The target is a bacterial acyl-CoA thioesterase with the sequence: METPQTVVSLEELVLPALANHHGTLFAGQGLQLMAKAAYLAARAHARRDIVMAGVKSVDFLRPVPVGHTLTLRAQVVRSGRASMTVRVLGSSAAVAQPAQEVLQGEFELVAIDADGRPATIQRDQQDKENTHEQSH

The starting design is a 77-residue minibinder: SSDLSIEDFELLRKAMREYGSDDVDEVMEKFPEVKRRLDKLIKSLKEKGFFSSEEERKGFLEVLGGLAKEFDDFLNN

Predicted starting complex, target first:
């Protein structure tokens, strides 16, 4: 329970509509994409609705040029009963070029129930049972 | 070293709640420590080439403030 391995990846093509006059991704767009990736990883991990409980850290390492593919890899690195820490790493690459690290952050997220209160994380017991763990 | 730390985020969130506004620029005008920390972040982002206009700065602060409000709403639901 204490060493989750849930990982979600998103890819975004940086189009001019997402970029400033210098041809690089708006910083606010980068932050929002990182937060989205963190939400998705937490939701996949907890199998519940999620609320953003905090930004633990964000680093903007390099501007992301128009035409690059931005890849955001979000990983649940700590999991409590209802809370999660998600690390997000962003990299960008031009066509046929090696990726460079461009963004990183850590976010705190909380699983919630229908009333908006913290709720125990639901592991996927159906997948565990469907592997016929005891009936083999 | 982080551009945005948990201390920065929490200071902003608390100031937004105390002032009662989602407008981060207004909050910065009323809370000098919030302004100092966010000005340092904005300066760092400008030096790294992430901002080229006032609209970009405002957009960034709007996203940051939205995250802080979402968490504040959760705490005070």
């Amino acid at each position: 329970m204490e060493t989750p391995q849930t990982v979600v990846s998103l890819e975004e093509l940086v189009l001019p509509a997402l970029a400033n006059h210098h041809g690089t991704l708006f910083a606010g767009q980068g932050l929002q994409l990182m937060a989205k990736a963190a939400y998705l990883a937490a939701r996949a991990h907890a199998r519940r609705d999620i609320v953003m409980a905090g930004v633990k850290s964000v680093d903007f390492l390099r501007p992301v040029p128009v035409g690059h593919t931005l890849t955001l890899r979000a990983q649940v690195v700590r999991s409590g009963r209802a809370s999660m820490t998600v690390r997000v790493l962003g990299s960008s690459a031009a066509v046929a070029q090696p990726a460079q690290e461009v963004l990183q952050g850590e976010f705190e997220l909380v699983a919630i129930d229908a009333d908006g209160r913290p709720a125990t994380i639901q592991r996927d017991q159906q997948d565990k049972e469907n592997t016929h763990e005891q009936s083999h | 070293s982080s551009d945005l730390s948990i201390e920065d985020f929490e200071l902003l969130r608390k100031a937004m709640r105390e002032y009662g506004s989602d407008d981060v620029d207004e909050v910065m005008e009323k809370f000098p420590e919030v302004k100092r920390r966010l000005d340092k972040l904005i300066k760092s982002l400008k030096e790294k080439g992430f901002f080229s206009s006032e609209e970009e700065r405002k957009g960034f602060l709007e996203v940051l403030g939205g995250l802080a409000k979402e968490f504040d709403d959760f705490l005070n639901n």

The site combines a target helix bearing Ala27 to Ala35, a strand running from Val51 to Phe60, and the loops around Asn20 and Pro63. The binder pairs its N-terminal backbone with that strand and lays its fourth helix across the site, while the loop before that helix reaches toward target Pro63. All structures and effects on binding are computed, and none has been tested experimentally. Each substitution is made in the working design, the best binder so far, and judged against it.

## Trial 1: F50W

Once F50W is made, the binder is predicted to grip the target more tightly. In the binder's loop, Phe50 rests against target Ala27, Phe60, Leu61, Arg62 and Pro63. Tryptophan gives up Leu61 but keeps the rest and reaches target Leu103, so its larger ring probably fills this mostly nonpolar recess better. The substitution is carried forward.

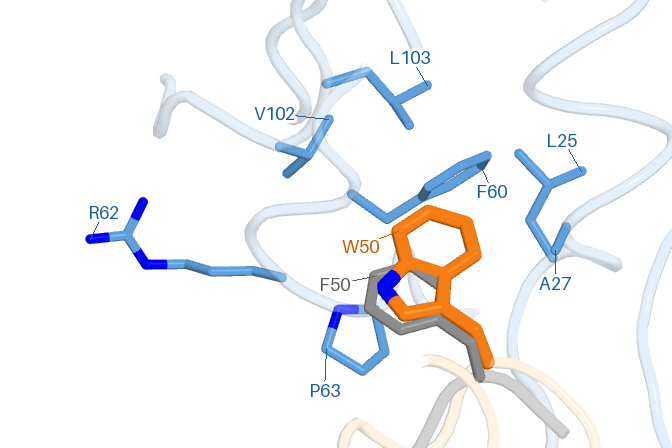
F50W, with the old side chain in gray, the new one in orange and target residues, including Ala27, Pro63 and Leu103, in blue. The close-ups each come from a single predicted structure, whose polar contacts are dashed; the text counts only contacts that most of the models share.

## Trial 2: E56D

Here E56D raises predicted binding. On the binder's fourth helix, both acids hydrogen-bond to target Asn20 and lie against Phe26. Aspartate loses some packing against Asn20, while binder Trp50 gains contact with target Val64. The shorter side chain may let the neighboring loop settle, although the contacts offer no firm explanation. Asp56 joins the working design.

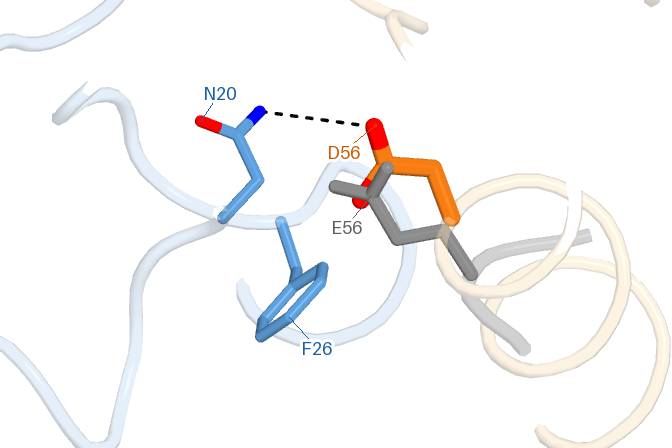
E56D beside target Asn20 and Phe26.

## Trial 3: D56W

The computed effect of D56W on binding is a reduction. Tryptophan spreads over target Asn20, Thr24, Leu25 and Phe26, but the hydrogen bond to Asn20 disappears. Broader contact apparently cannot replace an acid's polar interaction at this loop, and Asp56 stays.

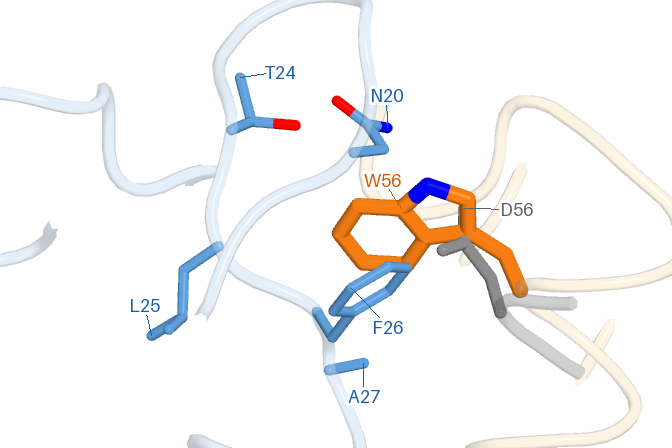
D56W with target Asn20, Thr24, Leu25 and Phe26.

## Trial 4: W50F

With W50F, the modeled complex seems more loosely bound. The smaller ring loses target Val64 and Leu103. New hydrogen bonds, from its backbone to target Asn20 and from binder Ser52 to the backbone of target His21, evidently do not compensate. The reversal supports the value of tryptophan's reach, and Trp50 is retained.

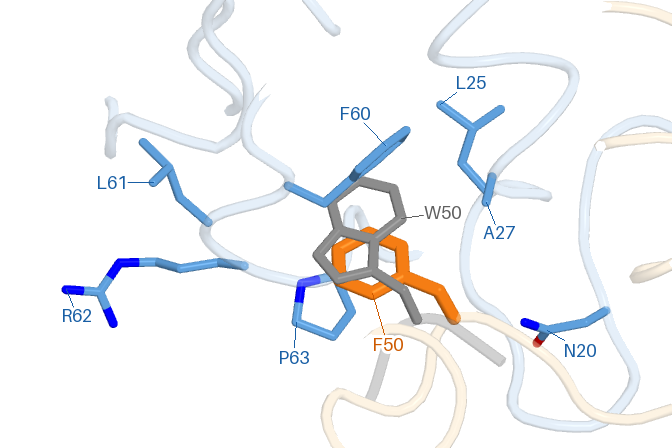
W50F among target Asn20, Ala27, Phe60 and Pro63.

## Trial 5: K48V

The binder with K48V is a weaker predicted hit than the working design. Lys48, on the binder's third helix, hydrogen-bonds to the backbone of target Phe60. Valine has no side-chain donor and only grazes target Phe60 and Pro63. Binder Asp3 also loses its packing against target Phe60, while Trp50 gains contacts. The missing hydrogen bond is a likely cause, and Lys48 stays.

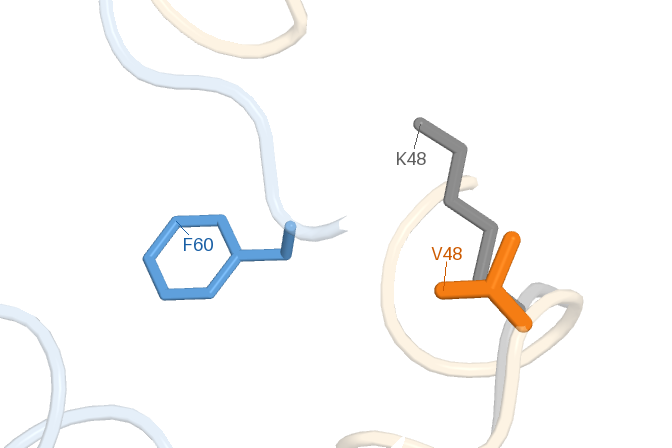
K48V next to target Phe60.

## Trial 6: I6Q

Following I6Q, the complex shows improved binding in the model. At the start of the binder's first helix, either residue makes a backbone hydrogen bond with target Lys56 and leans against it. The contacts therefore do not explain the gain, though a polar amide may suit a charged neighbor better than isoleucine does. Gln6 is carried forward.

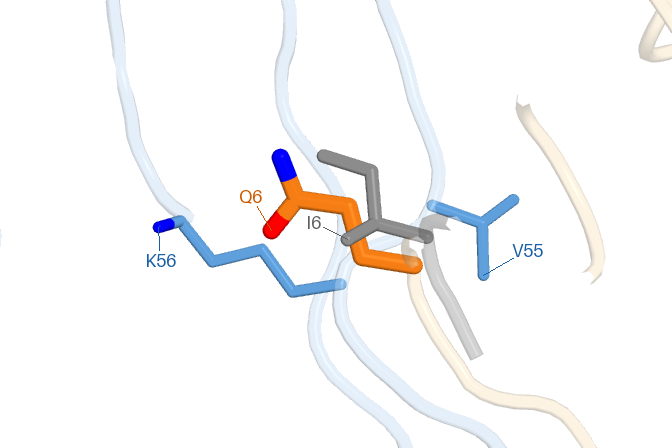
I6Q alongside target Val55 and Lys56.

## Trial 7: S5N

Once S5N is made, the binder is expected to hold the target about as tightly as before. Ser5, on the binder's strand, only brushes target Lys56, and asparagine adds an equally faint contact with Val55. Neither small polar side chain appears to contribute much, so serine remains.

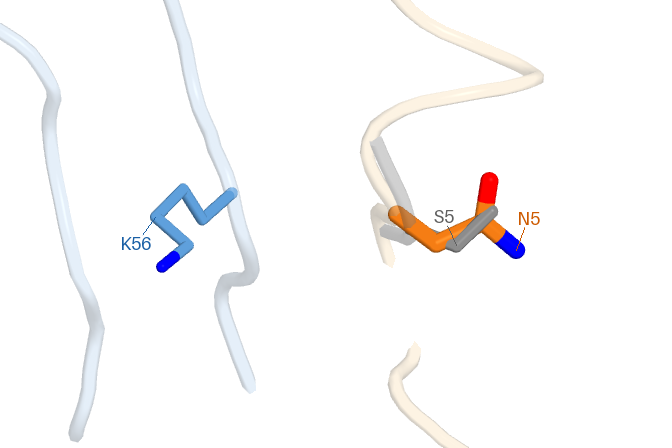
S5N near target Lys56.

## Trial 8: L4V

Here L4V keeps predicted binding steady. Valine preserves the binder strand's backbone hydrogen bonding and packing with target Val58 but no longer reaches Val55. Elsewhere, binder Glu70 gains a hydrogen bond to target Tyr39, and binder Asp56 loses its bond to target Asn20. Strand pairing may matter more here than side-chain length. Leu4 is kept.

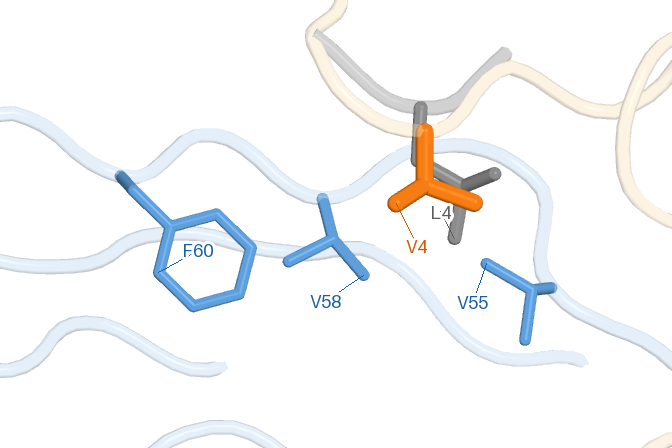
L4V with target Val55, Val58 and Phe60.

## Trial 9: V63Q

The modeled effect of V63Q on binding is neutral. Val63, on the binder's fourth helix, meets Gly28, Leu31 and Gln32 of the target helix. Glutamine loses Leu31, and binder Leu4 and Trp50 slip away from target Val55 and Val64, respectively. The position seems to tolerate a longer, polar residue, but valine stays.

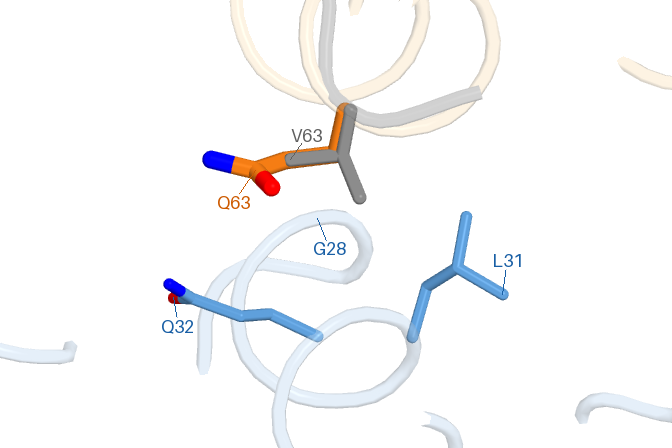
V63Q facing target Gly28, Leu31 and Gln32.

## Trial 10: D3E

With D3E, the predicted complex seems more loosely bound. Binder Asp3 makes hydrogen bonds involving backbone atoms with target Val58, Asp59 and Phe60, despite the like charge of Asp59. Glutamate loses all of these and merely rests on target Ser57. Since the charge is unchanged, the extra methylene probably upsets the geometry of strand pairing. Asp3 is retained.

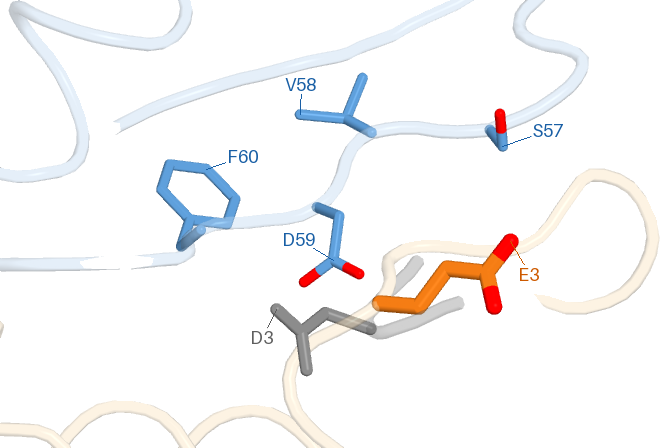
D3E along target Ser57, Val58, Asp59 and Phe60.

## Trial 11: V63S

The binder with V63S is predicted to be a comparable hit to the working design. Serine trades valine's packing against target Leu31 for hydrogen bonds with Gly28 and Gln32. Other contacts lapse, including that of binder Phe60 with target Gly28. The polar gains may simply offset the losses, and Val63 remains.

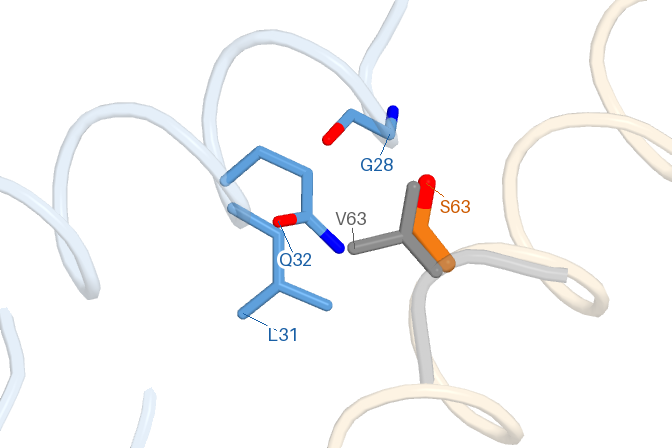
V63S opposite target Gly28, Leu31 and Gln32.

## Trial 12: D56E

Following D56E, computed binding is essentially unchanged. Both acids now hydrogen-bond to target Asn20 and pack against Asn20 and Phe26. Aspartate's earlier advantage does not recur in this background, which suggests that length matters less than having a suitable polar group. The working design keeps Asp56.

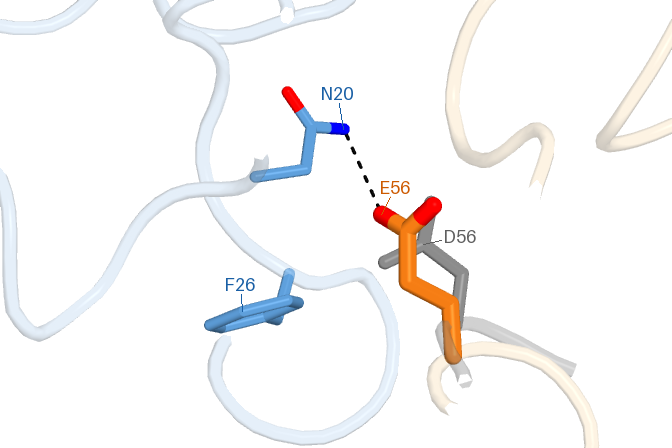
D56E beside target Asn20 and Phe26.

## Trial 13: F71A

Once F71A is made, the binder is predicted to grip more tightly than the working design does. Phe71, on the binder's fourth helix, lies over target Ala53 and Gly54. Alanine keeps only Ala53, and binder Leu4 loses contact with target Val55. These losses do not explain the improvement, but a small side chain with a strong helical preference may seat the helix more comfortably against the strand. Ala71 is carried forward.

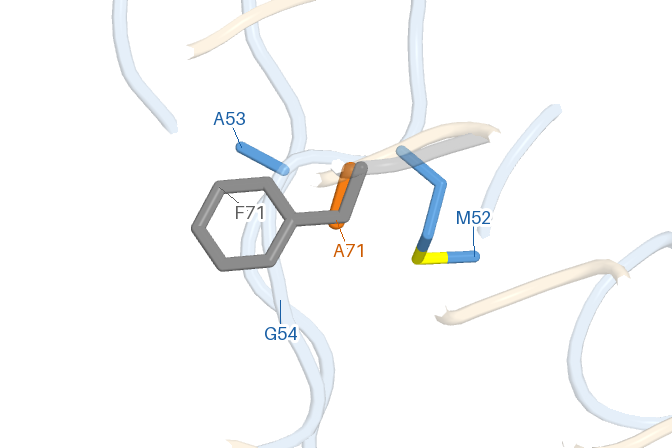
F71A over target Met52, Ala53 and Gly54.

## Trial 14: Q6D

Here Q6D leaves modeled binding steady. Aspartate keeps glutamine's backbone hydrogen bond and packing with target Lys56, and no salt bridge appears despite the opposite charges. Either polar residue seems acceptable, and Gln6 stays.

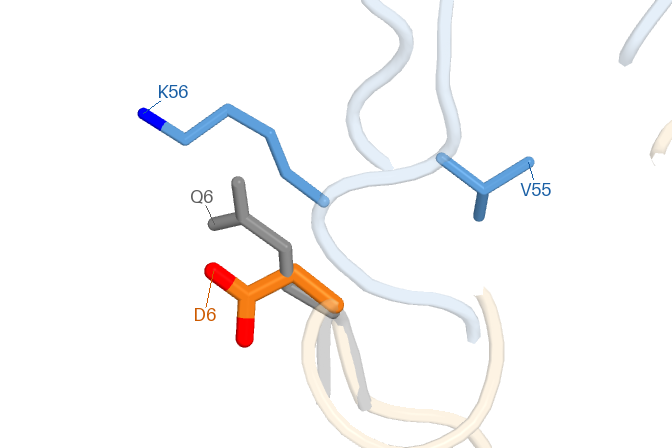
Q6D alongside target Val55 and Lys56.

## Trial 15: G49F

The predicted effect of G49F on binding is neutral. Gly49, in the binder's loop, scarcely meets target Thr24 and Pro63. Phenylalanine rests on target His22, and its backbone hydrogen-bonds to Asn20 and Thr24. Losing glycine's conformational freedom may cancel the value of these contacts. Gly49 is kept.

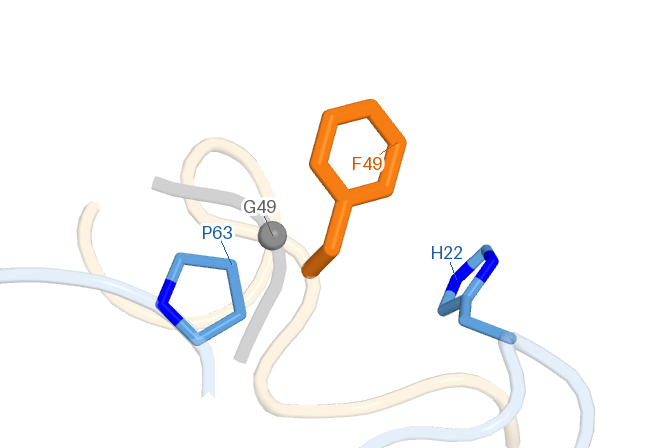
G49F near target His22 and Pro63.

## Trial 16: N77T

With N77T, the modeled complex seems just as tightly bound. The binder's C-terminal Asn77 hydrogen-bonds to the backbone of target Gly116, whereas threonine makes no lasting contact. A bond at a presumably mobile chain end may be worth little. Asn77 remains.

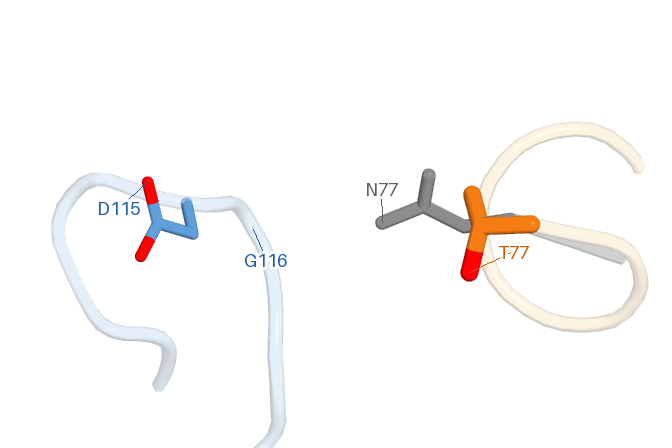
N77T near target Asp115 and Gly116.

## Trial 17: N77E

The binder with N77E is a comparable predicted hit to the working design. Glutamate also gives up the hydrogen bond and only skims target Gly116 and Arg117, again suggesting that the terminus contributes little. Asn77 is retained.

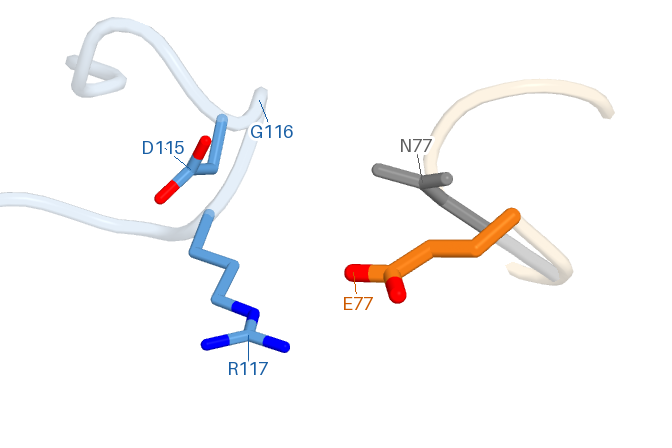
N77E with target Asp115, Gly116 and Arg117.

## The design and its site

The best design carries I6Q, F50W, E56D and F71A. It is predicted to bind far better than the starting design, and its interface is modeled with confidence. Its sequence is: SSDLSQEDFELLRKAMREYGSDDVDEVMEKFPEVKRRLDKLIKSLKEKGWFSSEEDRKGFLEVLGGLAKEADDFLNN

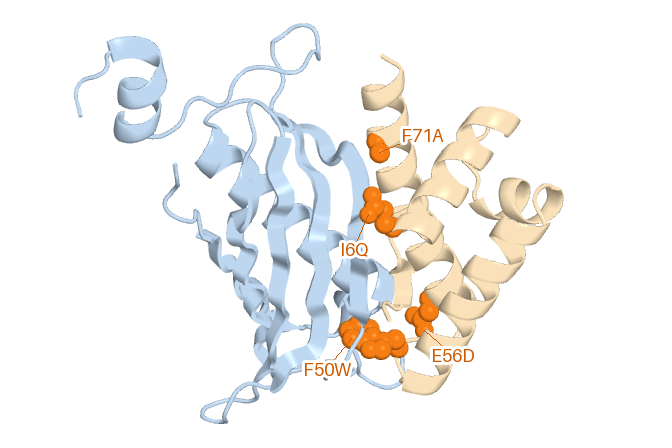
The whole final complex, with the target in pale blue, the binder in pale orange and the side chains that differ from the start as orange spheres.

The predictions favor a binder that pairs with the target strand through the backbone of positions 3, 4 and 6, with aspartate at 3, a polar residue at 6 and lysine at 48 to reach the backbone of target Phe60. They favor tryptophan at 50 for the recess by target Pro63 and Leu103, an acid at 56 near target Asn20 and Phe26, and a small residue at 71 opposite target Ala53. Binder Phe9, Leu45, Phe51, Phe60, Leu67 and Phe74 supply further nonpolar packing, although no trial tests them.

Binder positions 4, 5, 49, 63 and 77 tolerate the substitutions tried. The changes to avoid, according to the models, are lengthening Asp3, replacing Lys48 with a short nonpolar residue, shrinking Trp50, and placing a bulky aromatic ring at 56 or 71.